User: What surface does this 86-residue minibinder cover on its target, tryptophanyl-tRNA synthetase from Aquisphaera giovannonii?

Target sequence: MRRLNVILLPTLLLTCSMRQAPASAGQEAKATTSPLKFETYTDVKEEFRWRLRSNNGQVIAVSGQGYKDKRDRANAIERIKKDARTLKFEQYDDAKGEIRWRLKSSNGQVIATSGQGYKDKRDCENAIEFIRTGAHGAKVEESRSAEKPEAPAVGRG

Starting binder: NNEEERERERKRLIKEAKKTEKEIKKIAGEESPKLKFSEQAQIDDFFTGALTPEKMLEIINNMPNASPKLKKKMRKYVELMKKLLQ

The two are predicted to dock like this:
């Protein structure tokens, strides 16, 4: 059994390093920055993509297509940031009966879709409202996480 | 030399996946009148990059109005993605 009682490090524990509440969080009055973040990346087909992640680690939206040009990806992100409060999110039931949403441009292209299905329509609406209120202030960061397998932080996302 | 061969195969798989994606979108557009809205939406979800191959197969298996021709191309895309994700 691999019940490693590596408790041989009690005091250092390491202590539960998880309990270290370092006060490094920015405590400025402008800590009203969005709880959402756009992460850009290149997919396995070498097309440019983005995902929108909340501070709890959940991916709540993904780009609806791969872009051949980083500028087109950036323009799509900026459109969402600028117009989130007025964009029309189309909801639908998928084949499993879960609720999903999509965001289409006027030419019919899918700009974004939900990153997951929701079992409850209220949860889907809450996620949409979270985007509508949080997208404008979201930062855009390039993601490299797929190359270094930082194990997803357990329980925090 | 093995690295060069792997890279050539990866590029070939990417080209084939993009070609297959175009074919799927063309066939789905031609079959649009008989597809339910949810089926059309799930085809769009296919290319978001957010689905595992297993979830992609689940979509295919739940598309009763999609022709065998459309489903065959979608299954080919799943196999290409499996190889790219290895």
């Amino acid at each position: 059994m691999r019940r490693l009682n590596v408790i041989l490090l009690p005091t250092l524990l390491l202590t539960c390093s998880m309990r270290q509440a370092p006060a490094s969080a920015g405590q400025e009055a402008k800590a009203t920055t969005s709880p959402l973040k756009f992460e850009t990346y290149t997919d396995v087909k070498e097309e440019f993509r983005w995902r929108l992640r909340s501070n709890n680690g959940q991916v709540i939206a993904v780009s609806g297509q791969g872009y051949k040009d980083k500028r087109d990806r950036a323009n799509a992100i900026e459109r969402i940031k600028k117009d989130a409060r007025t964009l029309k999110f189309e909801q639908y039931d998928d084949a499993k009966g879960e609720i999903r949403w999509r965001l289409k441009s006027s030419n019919g292209q899918v700009i974004a879709t939900s990153g997951q299905g929701y079992k409850d329509k209220r949860d889907c609406e809450n996620a949409i409202e979270f985007i509508r209120t949080g997208a404008h202030g979201a930062k855009v960061e390039e993601s490299r996480s797929a190359e270094k397998p930082e194990a997803p932080a357990v329980g925090r996302g | 030399n093995n690295e060069e061969e792997r890279e050539r195969e990866r590029k070939r798989l990417i080209k084939e996946a993009k070609k297959t994606e175009k074919e799927i979108k063309k066939i789905a557009g031609e079959e649009s009148p008989k597809l339910k809205f949810s089926e059309q939406a799930q085809i769009d979800d296919f290319f978001t990059g957010a689905l595992t191959p297993e979830k992609m197969l689940e979509i295919i298996n739940n598309m009763p109005n999609a022709s065998p021709k459309l489903k065959k191309k979608m299954r080919k895309y799943v196999e290409l993605m499996k190889k790219l994700l290895q």

Reply: It covers strands and loops where charged residues, including the target's Lys45, Glu46, Arg49, Arg100 and Arg102, mix with Val44, Val62 and Tyr92. All structures and binding changes here are computed, not measured. Each variant is compared with the reference, the best design so far.

User: Does histidine in place of the binder's Phe47 favour binding or disfavour it?

Reply: Neither, the predictions suggest. Position 47, in helix 2, hydrogen-bonds to the target's Arg49 through the backbone, which histidine does too. The starting design remains the reference.

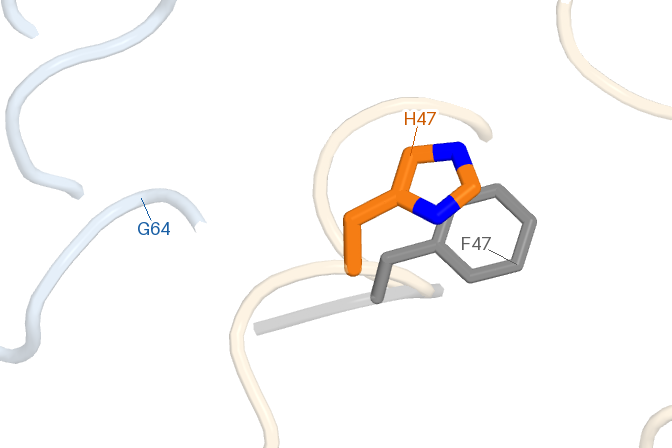
Histidine in place of Phe47 near the target's Gly64, with the old side chain gray, the new one orange and target residues blue. These views use one predicted model apiece and draw its polar contacts as dashes; only those that persist from model to model count as bonds in the text.

User: Predict the consequence of glutamate in place of the binder's Asp44.

Reply: Probably no change in engagement. Both acids form a salt bridge from helix 2 to the target's Arg102. Glutamate gives up contact with the target's Val110, apparently at little cost, and is not kept.

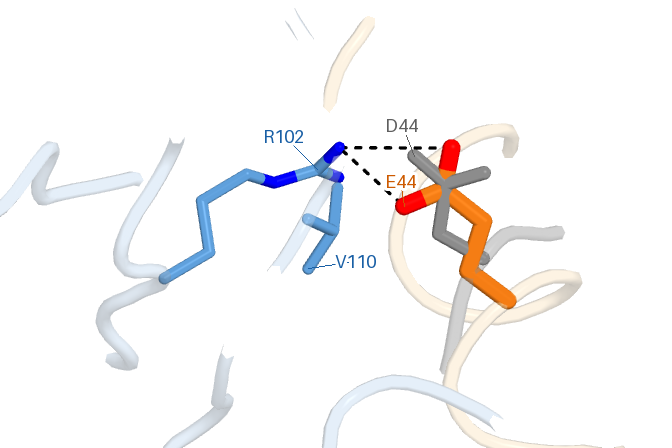
Glutamate in place of Asp44, with the target's Arg102 and Val110.

User: Would aspartate in place of the binder's Gly49 hurt how it sticks?

Reply: No, it is predicted to help. This loop glycine only grazes the target's Tyr41 and Arg49, whereas aspartate hydrogen-bonds to the first and rests against the second. Those gains seem to outweigh a like charge nearby, the target's Asp43, and a lost hydrogen bond from the binder's Gln42 to the target's Ala95 backbone. This variant becomes the reference.

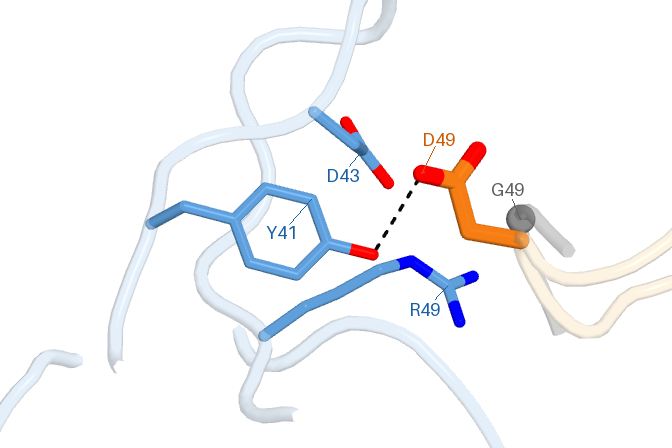
Aspartate in place of Gly49, with the target's Tyr41, Asp43 and Arg49.

User: With tyrosine in place of its Leu85, would the binder hold on more firmly?

Reply: No, about as firmly as before, in the prediction. At the end of helix 4, tyrosine lies against the target's Val44, which leucine only brushes, and the binder's Gln42 regains its hydrogen bond. Neither brings an evident benefit, so leucine stays.

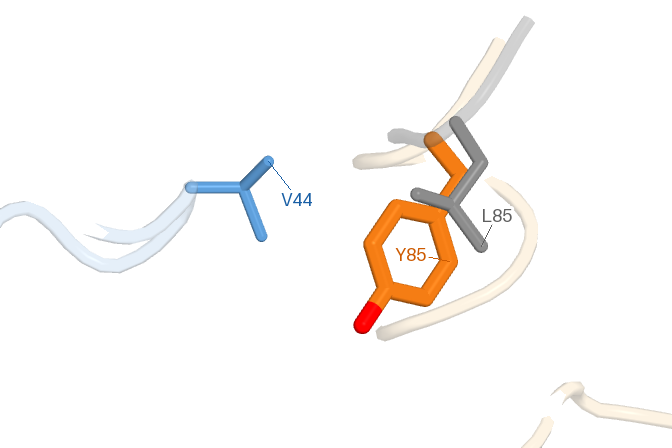
Tyrosine in place of Leu85, with the target's Val44.

User: Does histidine in place of the binder's Asp45 weaken or strengthen binding?

Reply: It strengthens predicted binding. From helix 2, aspartate makes a hydrogen bond to the target's Tyr92 and a salt bridge to Arg100. Histidine trades these for hydrogen bonds to the target's Arg100 and Glu150, and also packs against Arg100. A ring that can both donate and accept hydrogen bonds may suit these mixed charges better. It joins Asp49 in the reference.

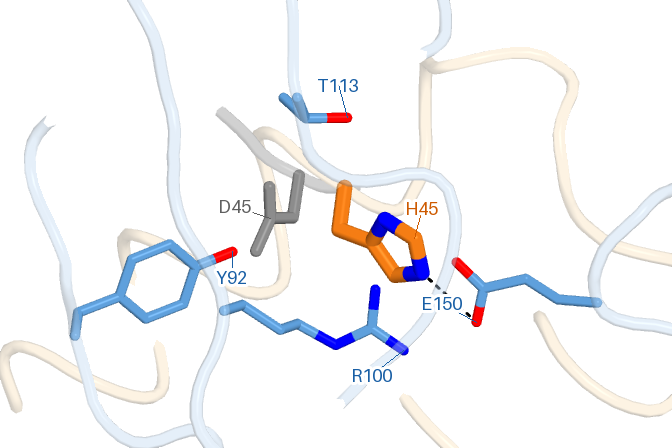
Histidine in place of Asp45, with the target's Tyr92, Arg100, Thr113 and Glu150.

User: Would you expect glutamine in place of the binder's Lys55 to loosen its hold?

Reply: No, the computed hold is unchanged. This helix 3 lysine sits near the target's Lys96 in the starting design. Glutamine removes the like charge but finds no lasting contact, so any repulsion is probably minor. Lysine stays.

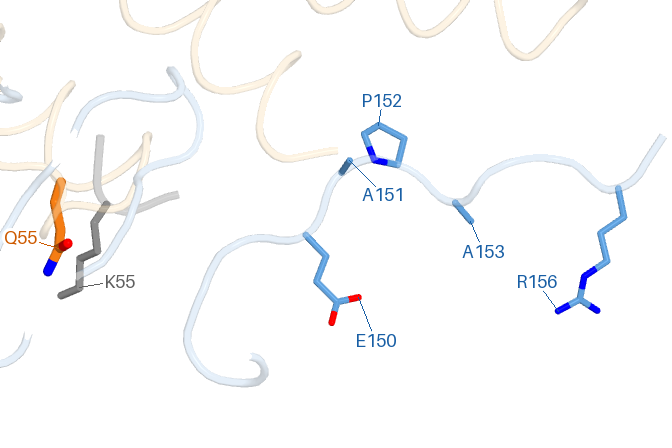
Glutamine in place of Lys55, with the target's Glu150, Ala151, Pro152, Ala153 and Arg156.

User: Does glycine in place of the binder's Tyr77 favour binding or disfavour it?

Reply: It strongly disfavours predicted binding. Tyrosine reaches from helix 4 to hydrogen-bond with the target's Lys45; with glycine, the binder cannot be placed on the target with confidence. The cause could be the lost bond, the missing bulk or glycine's tendency to destabilise helices. Tyrosine stays.

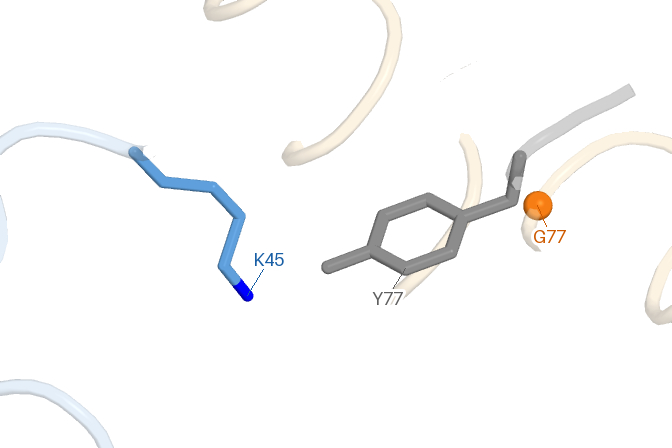
Glycine in place of Tyr77, with the target's Lys45.

User: What do you predict for isoleucine in place of the binder's Leu13?

Reply: Probably no change in engagement. Neither side chain keeps in touch with the target from this spot in helix 1, and both are similarly hydrophobic. The reference stands.

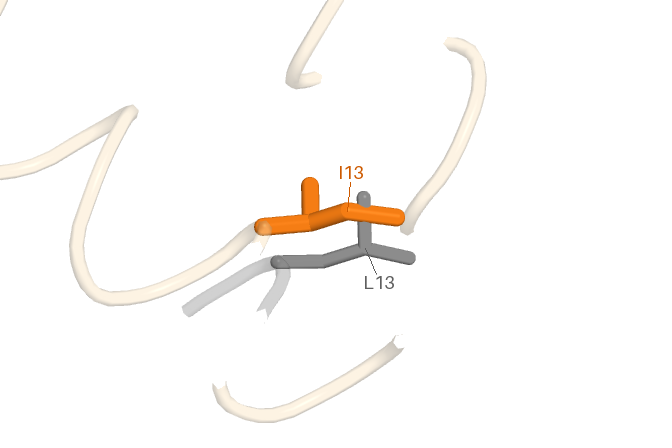
Isoleucine in place of Leu13, with no target residue close enough to be drawn.

User: Would serine in place of the binder's Thr48 hurt how it sticks?

Reply: No, it should help, according to the model. Serine keeps this loop's backbone hydrogen bond to the target's Arg49 but loses threonine's packing against Val62 and Thr113. Elsewhere, the binder's Phe37 picks up the target's Glu90. Dropping a methyl group may let the loop settle better, though the contacts do not clearly explain the gain. Ser48 enters the reference.

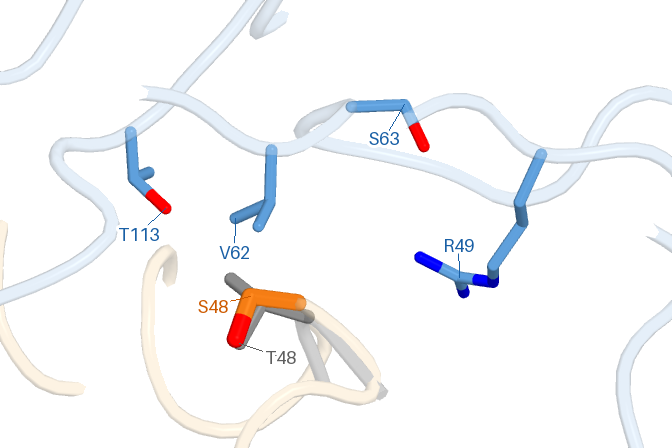
Serine in place of Thr48, with the target's Arg49, Val62, Ser63 and Thr113.

User: With tyrosine in place of its Phe47, would the binder grip more firmly?

Reply: No, the modelled grip is less firm. The backbone bond to the target's Arg49 survives, so the added hydroxyl may be awkward to accommodate, though no lost contact shows why. Phenylalanine stays.

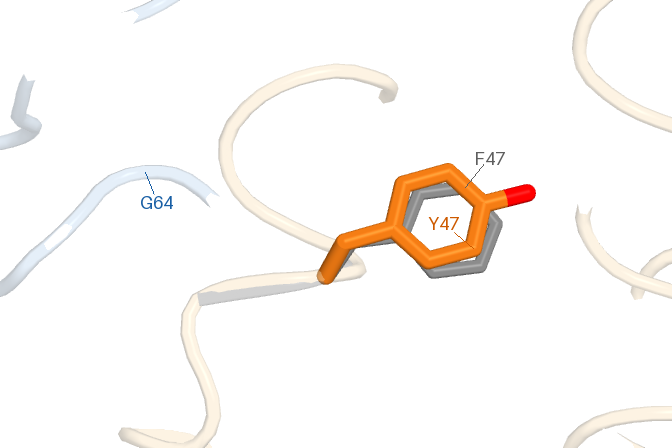
Tyrosine in place of Phe47, with the target's Gly64.

User: Does glutamate in place of that same Phe47 weaken or strengthen binding?

Reply: It is predicted to weaken it. The backbone bond again persists, but the binder's Met81 and Leu85 lose contact with the target's Lys45 and Val44, respectively. Since histidine is tolerated and tyrosine is not, a ring no longer than phenylalanine's may best support the binder's shape. The mutation is dropped.

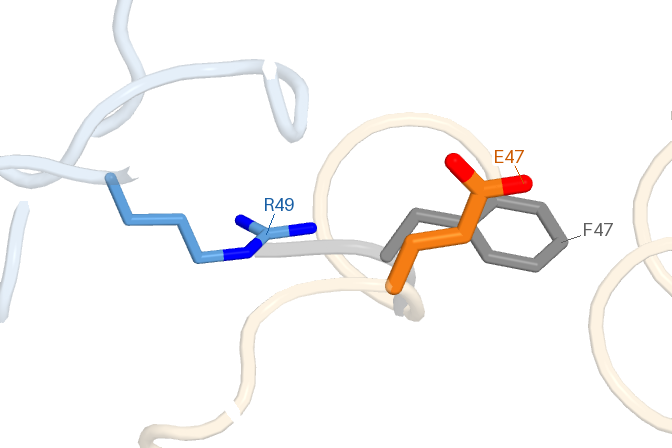
Glutamate in place of Phe47, with the target's Arg49.

User: Would you expect lysine in place of the binder's Phe37 to loosen its hold?

Reply: No, the expected hold is about the same. Phenylalanine in helix 2 lies against the target's Glu90, Tyr92 and Arg102, while lysine only skims Arg102. That packing may be dispensable, or offset by a new contact between the binder's Ala41 and the target's Arg102. The reference is unchanged.

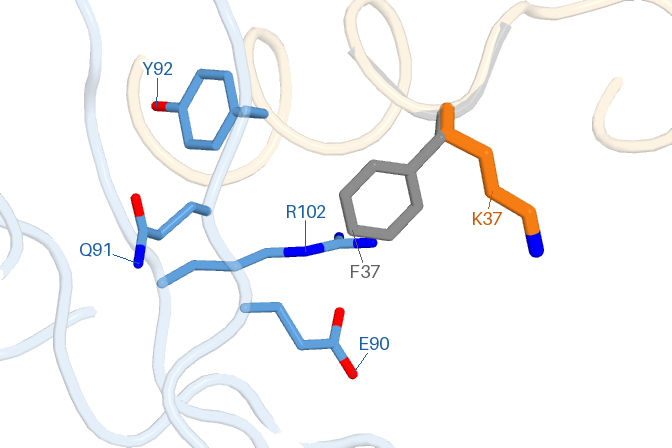
Lysine in place of Phe37, with the target's Glu90, Gln91, Tyr92 and Arg102.

User: Does serine in place of the binder's Ala50 favour binding or disfavour it?

Reply: Neither, it seems from the model. The loop alanine touches the target's Val62, and the more polar serine does not. The binder's His45 also loses a hydrogen bond it makes to the target's Thr113 in the reference, without evident cost. Alanine stays.

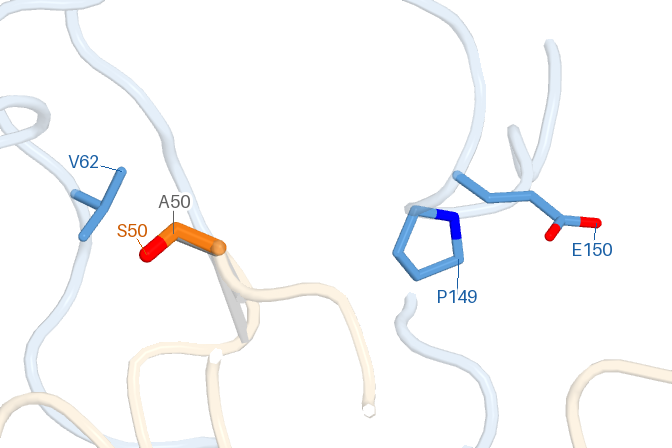
Serine in place of Ala50, with the target's Val62, Pro149 and Glu150.

User: Predict the consequence of phenylalanine in place of the binder's Gln42.

Reply: Probably weaker engagement. Glutamine in helix 2 rests on the target's Asp94, and the ring spreads onto Tyr92 and Ala95 too. However, the binder's His45 loses its bond to the target's Thr113, and Ala50 leaves the target's Val62. More local contact may come at the expense of fit nearby. Glutamine stays.

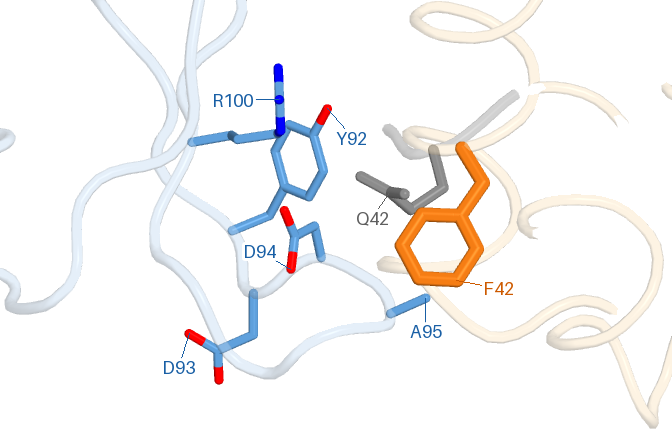
Phenylalanine in place of Gln42, with the target's Tyr92, Asp93, Asp94, Ala95 and Arg100.

User: Would asparagine in place of that Gln42 hurt how the binder sticks?

Reply: Yes, it is predicted to hurt. The shorter amide still touches the target's Asp94, but the binder's His45 and Leu85 lose the target's Thr113 and Val44, respectively. The Thr113 bond alone is an unlikely explanation, since the Ser50 variant loses it harmlessly. Glutamine's length and flexibility may fit better than either replacement, and it stays.

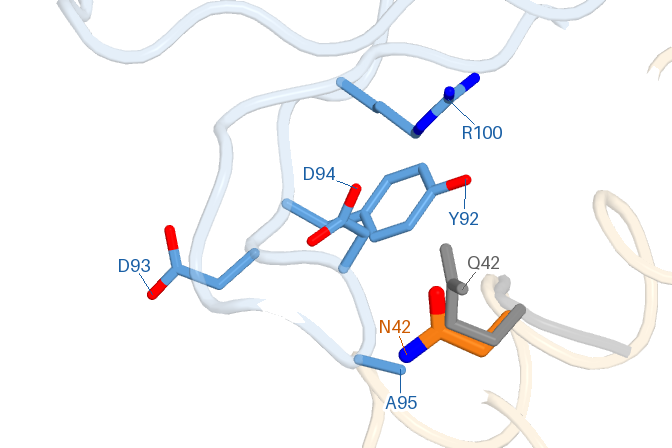
Asparagine in place of Gln42, with the target's Tyr92, Asp93, Asp94, Ala95 and Arg100.

User: Which design comes out best overall?

Reply: The one carrying His45, Ser48 and Asp49. Its interface is confidently modelled, and its predicted binding is far better than the starting design's.

Final binder: NNEEERERERKRLIKEAKKTEKEIKKIAGEESPKLKFSEQAQIDHFFSDALTPEKMLEIINNMPNASPKLKKKMRKYVELMKKLLQ

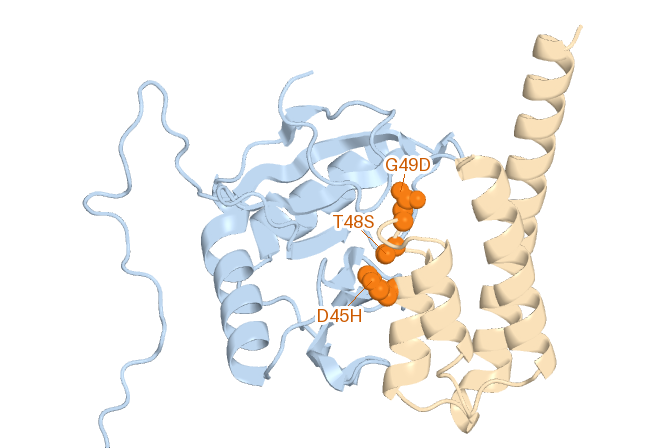
The final complex, with the target pale blue, the binder pale orange and side chains that differ from the start as orange spheres.

User: So what does this target want from a binder?

Reply: The predictions favour small or polar side chains at the end of helix 2 and in the following loop: histidine at 45 by the target's Arg100, serine at 48 with a backbone bond to the target's Arg49, and aspartate at 49 bonding to the target's Tyr41. They also favour keeping the binder's Tyr77 against the target's Lys45, Gln42 against Asp94, and phenylalanine or histidine at 47. Either acid serves at binder position 44, opposite the target's Arg102. Helix 1 adds salt bridges to the target's Lys45 and Glu46, though these go untested.

The mutations tried at binder positions 13, 37, 50, 55 and 85 make little predicted difference. The predictions argue against tyrosine or glutamate at 47, phenylalanine or asparagine at 42 and, above all, glycine at 77.